# Nanobody replacements at the strands of a helix-turn-helix protein

The target was a helix-turn-helix domain containing protein, possibly a single domain of it, and the binder was a 118-residue nanobody (VHH).

Target sequence: MKTQTSQNERILRHLRTAGSITWVEASDSYGVRSLTRRIRDLRDLGHQIIAETKAHKVTGQRYVRYHLVESPAQRAAA

Starting nanobody: QVQLQESGGGLVQPGGSLRLSCIASGRTDGIGWMGWFRQVPGKERTFVSGIMLRNDATYYVNSVKGRFTISRDRAKNTVYLQMNSLKPEDTAVYYCAAADRSNNIRYWGQGTQVTVSS

Predicted complex (target, then binder):
Amino acid sequence: MKTQTSQNERILRHLRTAGSITWVEASDSYGVRSLTRRIRDLRDLGHQIIAETKAHKVTGQRYVRYHLVESPAQRAAA
Amino acid sequence: QVQLQESGGGLVQPGGSLRLSCIASGRTDGIGWMGWFRQVPGKERTFVSGIMLRNDATYYVNSVKGRFTISRDRAKNTVYLQMNSLKPEDTAVYYCAAADRSNNIRYWGQGTQVTVSS
């Protein structure tokens, strides 16, 4: 049984390693039921994530690929 | 309602430089982020660099840090990607992208080919 915090950590690790994630990848690899909610949680924590809407090349069904946009170690605070 | 026009791609030797430009035209007031993705045939587009338009904060994928610099000309609605110390692995089609203020990409350019080869 996995908590939202644990799922958020797994999604973030995937994003840091692979650069992006889709719903299918999240479901198949981590059992995540709502990637959209996990992405919202990560954005609320300050992670920069840009969404790309795509069409599946076989079915034509539209889906979203979320890209982690890396930040410098220090933020442009001022 | 927004059009993105890329330019500046080409063929260059390893160690060389290119400067990509992306001009945004149309109703640009809803755009919060502009940036660059690249794509190798058979693979998905991957993030390269981006800039937040409200504060000019810049972002880079680790493999290009120190070699690529993103900047913009606010008056011309143009974003630039200065690519220095180019490597063969930088070879790709580079796409300009513009996202709304909720970080959803709404517009893509046509792509410009960058080829780094001896």

The site comprised target strand residues Q48 to K54, R65, H67, V69 and E70, with R43 on a helix. Numbering is sequential along each chain and follows no antibody scheme. All structures and binding outcomes were predicted by computer, not measured.

In the starting design, the first lead, CDR3 residues N103 and I105 made backbone hydrogen bonds with target A51. Binder W33, F47 and Y59 gathered around target V69. From the framework, F37 rested on target H67 and W108 on target E52, while E44 and R45 formed salt bridges with target R65 and E52, respectively.

## CDR3 and the strand around target A51

The first mutant carried N104P, at a CDR3 residue that only grazed target A51. Predicted affinity decreased, and the complex could not be modelled reliably. Proline restricts the backbone and may have distorted the strand pairing on either side of it.

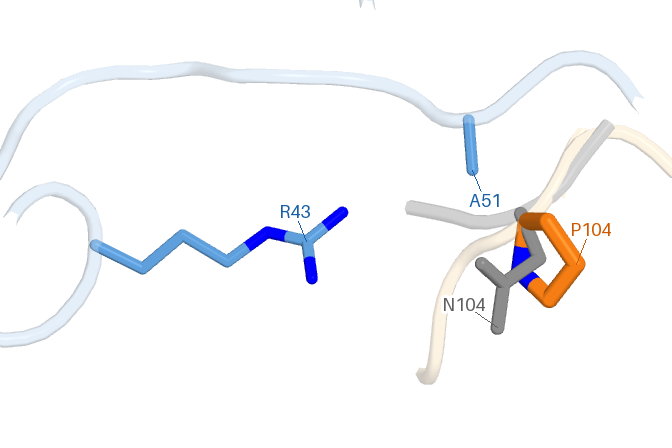
N104P beside target R43 and A51, with the old side chain gray, the new one orange and target residues blue. These views use one predicted model apiece and draw its polar contacts as dashes; the text goes by what most predictions agree on, which may be fewer bonds.

The next mutant combined W33Y, N103R and N104D. W33 in CDR1 had covered target I50 and V69, N103 had lain against I50, and N104 had brushed A51. The combination was expected to reduce affinity. Y33 kept target I50 but lost V69, R103 sat near the similarly charged target R43, and D104 remained peripheral. Lost packing or repulsion could each have contributed.

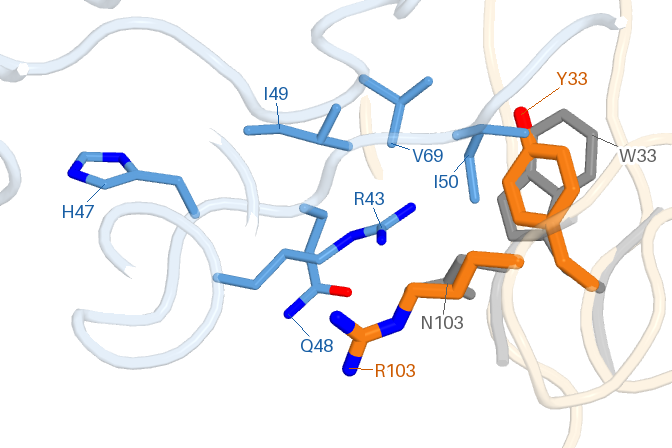
N103R and W33Y with target R43, I50 and V69.

T58R changed a CDR2 residue with no lasting target contact, and the accompanying N103I changed one that met target I50 and A51. Predicted affinity fell. No dependable binding geometry emerged, so contacts could not show which replacement was responsible.

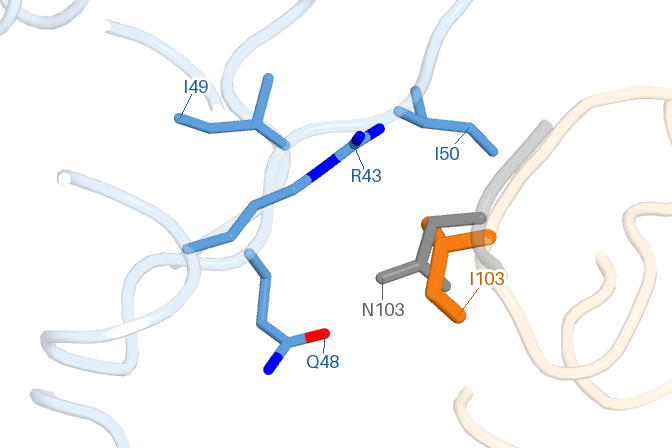
N103I near target R43, Q48, I49 and I50.

N104D was then paired with I105W. N104 had only brushed target A51, whereas I105 had bonded to its backbone and pressed against target I50. A large decrease in predicted affinity followed, and the nanobody had no convincing placement. Tryptophan may have fitted poorly beside the paired strands, although its effect was not isolated.

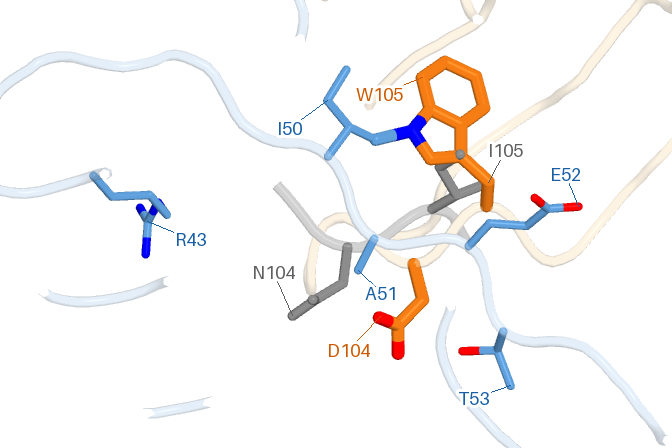
I105W and N104D with target R43 and I50 to T53.

N103V alone replaced the asparagine lying on target I50 and bonded to A51. This mutant was expected to bind more weakly than the current lead. V103 still touched target I50, but its backbone hydrogen bond was gone, and binder Y59 lost target V69 and E70. A branched, nonpolar side chain here may have disturbed how the whole nanobody sat.

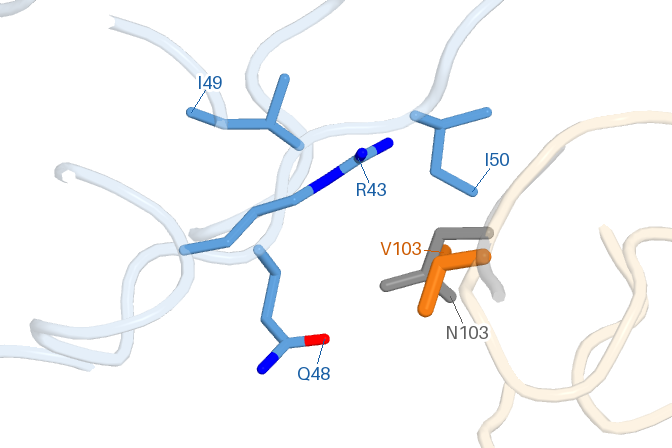
N103V beside target R43, Q48, I49 and I50.

N103D, N104A and I105H together rewrote the stretch running along target I50 and A51. Predicted affinity dropped sharply. With no trustworthy model of the complex, the cause stayed uncertain, though polar histidine might have been a poor partner for target I50.

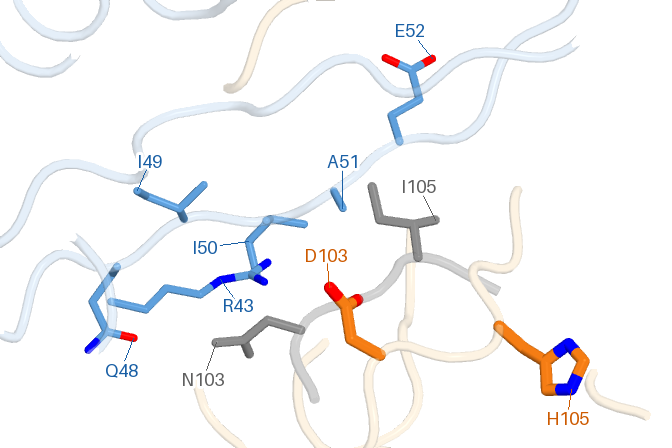
N103D and I105H, laid onto the earlier design's pose, with target R43, I50, A51 and E52.

## CDR loops around target I50 and V69

Another mutant carried T58V, Y59F and N104D. Y59 in CDR2 had lain across target Q48, V69 and E70, T58 had lacked a steady partner, and N104 had skimmed target A51. Predicted affinity was essentially unchanged, and the starting design remained the current lead. F59 kept the same partners, suggesting that the hydroxyl was dispensable. V58 stayed unengaged, and D104 only grazed target R43 and A51.

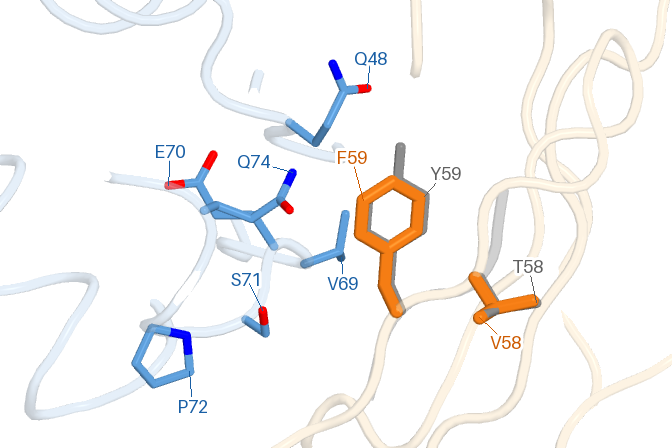
Y59F and T58V with target Q48, V69 and E70.

N103D was tried by itself, at the residue contacting target I50 and A51. It made little difference to predicted affinity and was not retained. Aspartate preserved the packing and the backbone bond, probably because it resembles asparagine in shape. This pointed to N104A, I105H or the combination as the source of the earlier sharp drop.

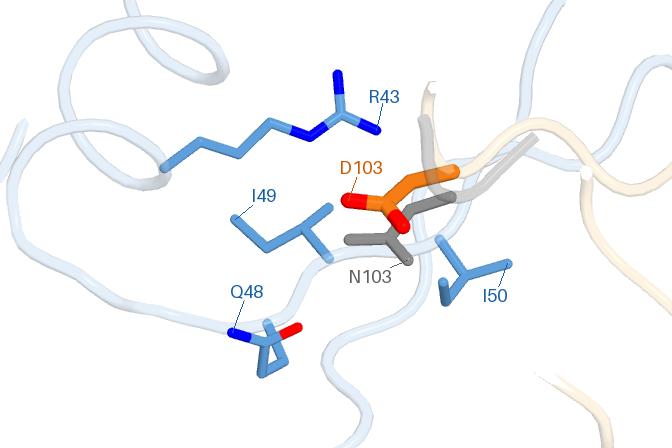
N103D near target R43, Q48, I49 and I50.

W33A, Y59G and N103R came together. On the target, W33 had covered I50 and V69, Y59 had met Q48, V69 and E70, and N103 had engaged I50 and A51. The set was expected to reduce affinity. A33 lost steady contact, G59 scarcely reached target V69, and R103 pressed against the positive target R43. The nanobody shifted, bringing F37 onto target I50 and M52 onto target Q48, which apparently did not offset the missing rings or the repulsion.

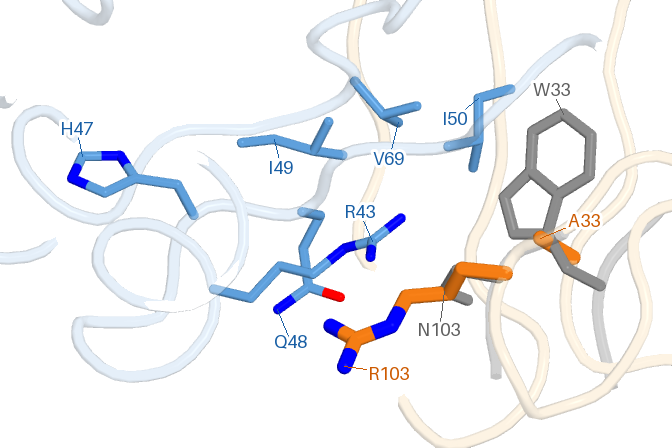
N103R and W33A with target R43, Q48, I50 and V69.

S102D, at a CDR3 residue just reaching target R43, was combined with N103I, at the contact with target I50 and A51. Predicted affinity declined. D102 formed no salt bridge with target R43, I103 kept the packing and backbone bond, and binder K65 gained a hydrogen bond to target S71. These contacts did not explain the loss.

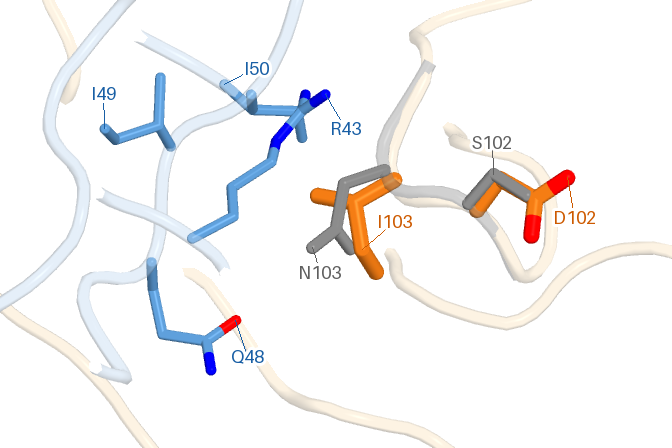
N103I and S102D beside target R43 and I50.

T58A shortened a side chain that had no persistent target partner. Expected affinity stayed about level, leaving the current lead in place. Alanine made no steady contact either, so this position probably contributed little.

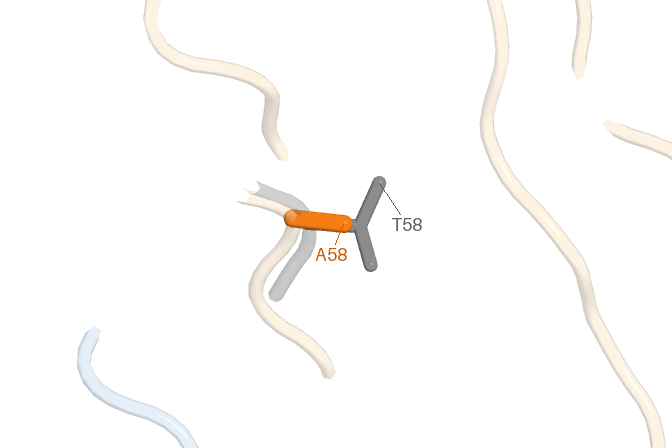
T58A, with no target residue close enough to be drawn.

Y59K replaced the ring lying on target Q48, V69 and E70. Predicted affinity held steady, and the replacement was not kept. In a shifted pose, K59 touched target V69 and hydrogen bonded to the backbone of target L68. Binder F37 gained packing with target E52, and E44 and R45 gained hydrogen bonds with target Y63 and K54, respectively. However, E44 lost its salt bridge to target R65, and F47 left target V69. Gains and losses plausibly cancelled.

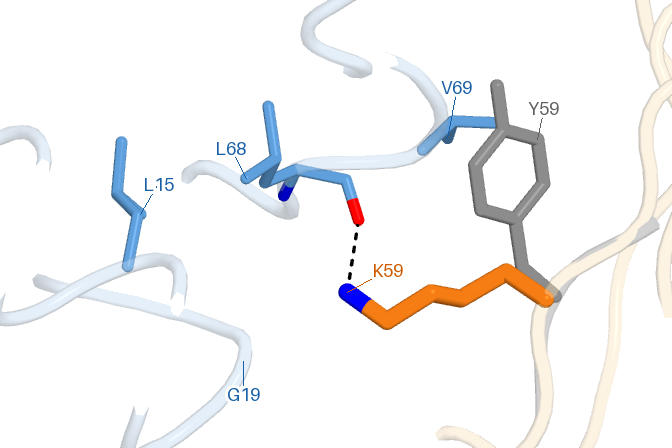
Y59K, with the old binder laid onto the new pose, near target L15, G19, L68 and V69.

## CDR3 along target I50 to T53

N104T altered the residue in glancing contact with target A51. It was expected to enhance affinity, and this mutant became the current lead. T104 lightly touched target A51 and T53, and binder Y60 gained a backbone hydrogen bond to target S71. Threonine favors extended backbones, so it may have steadied the pairing made by its neighbors.

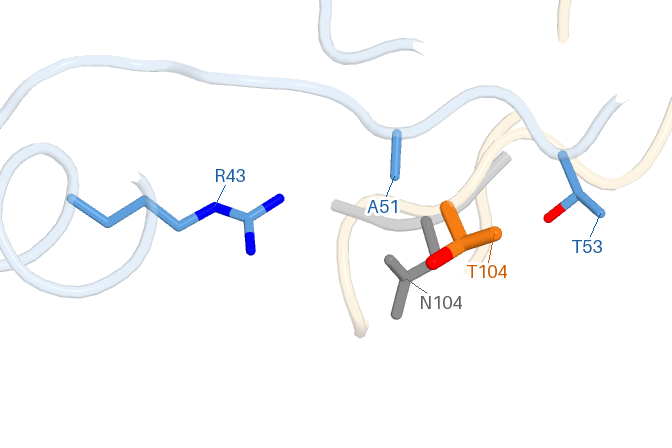
N104T with target R43, A51 and T53.

A99W, N103L and I105M were made on the T104 background. All three original residues had leaned on target I50, and N103 and I105 had also bonded to target A51. Predicted affinity fell far below that of the current lead, and no reliable complex was obtained. Crowding around target I50 was a plausible cause, but no single replacement could be blamed.

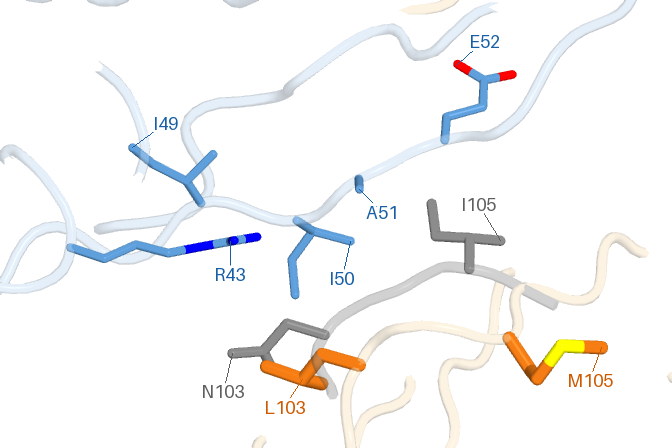
N103L and I105M, laid onto the earlier design's pose, with target R43, I50, A51 and E52.

## Loops facing target Q48, I50 and V69

W33F was paired with M52R. W33 had covered target I50 and V69, while M52 in CDR2 had hardly reached target Q48. Predicted affinity increased, and both replacements joined T104 in the current lead. F33 retained both hydrophobic partners, and R52 hydrogen bonded to target Q48, although binder Y60 lost its bond to target S71 and A99 left target I50. The new polar contact may have helped, but neither replacement was tested alone.

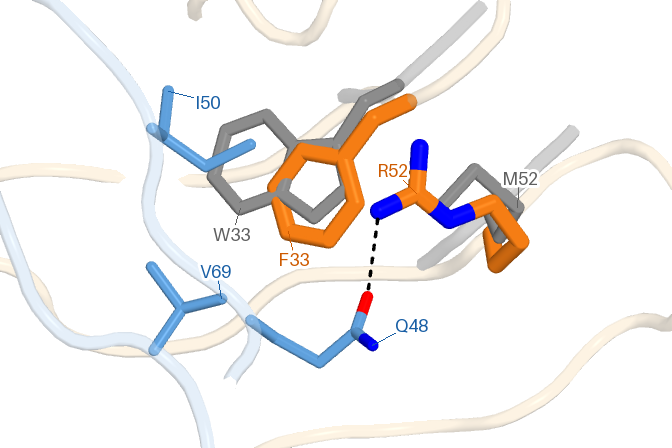
W33F and M52R with target Q48, I50 and V69.

M34I, Y59I and N103D followed. In the current lead, M34 in CDR1 had no steady target contact, Y59 lay on target Q48, V69 and Q74, and N103 met target I50 and A51. Together they were expected to enhance affinity, and all three were kept. I34 remained off the interface, I59 rested on target V69 and E70, and D103 preserved the packing and backbone bond, while F33 lost target V69. The contacts gave no clear explanation. Since N103D had been neutral in the starting design, the gain probably involved the other replacements or the changed background.

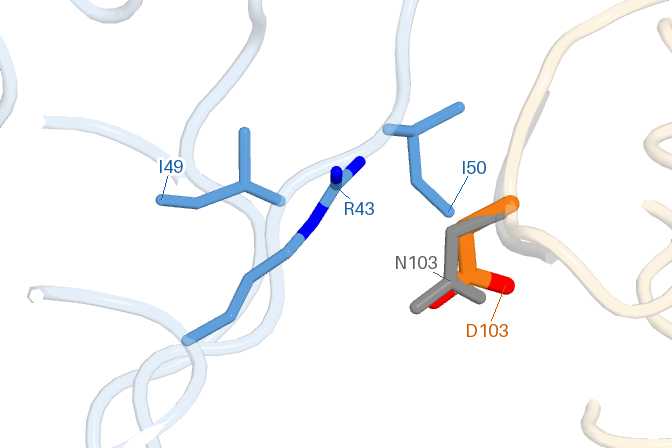
N103D beside target R43, I49 and I50.

## The whole interface

The best design carried W33F, M34I, M52R, Y59I, N103D and N104T. Its predicted affinity was far higher than that of the starting nanobody, and its interface was modelled with confidence.

Final nanobody: QVQLQESGGGLVQPGGSLRLSCIASGRTDGIGFIGWFRQVPGKERTFVSGIRLRNDATIYVNSVKGRFTISRDRAKNTVYLQMNSLKPEDTAVYYCAAADRSDTIRYWGQGTQVTVSS

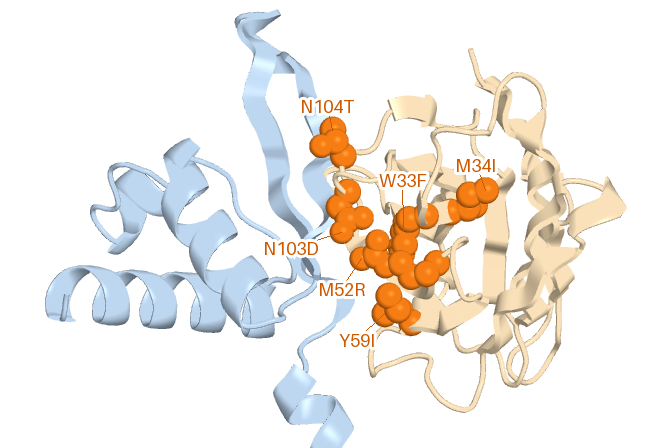
The final complex, with the target pale blue, the binder pale orange and side chains that differ from the start as orange spheres.

The predictions favored a binder whose CDR3 backbone paired with target A51 through positions 103 and 105, with both side chains against target I50. This meant a small polar asparagine or aspartate at 103, threonine at 104 and isoleucine at 105. Nearby, the favored combination placed F33 on target I50, R52 in a hydrogen bond with target Q48, and I59 on target V69 and E70, although position 59 also accepted tyrosine, phenylalanine or lysine. The unchanged framework supplied aromatic F37, F47 and W108 against target H67, V69 and E52, respectively, and complementary charges, with E44 facing target K54 and R65, and R45 facing target E52.

The predictions disfavored proline at 104 and valine at 103, each tested alone. On the weaker evidence of combined replacements, they also argued against isoleucine or leucine at 103, arginine there beside target R43, and stripping the side chains from 33 and 59 together. Above all they favored leaving I105 in place, since every large loss of predicted affinity included a replacement there.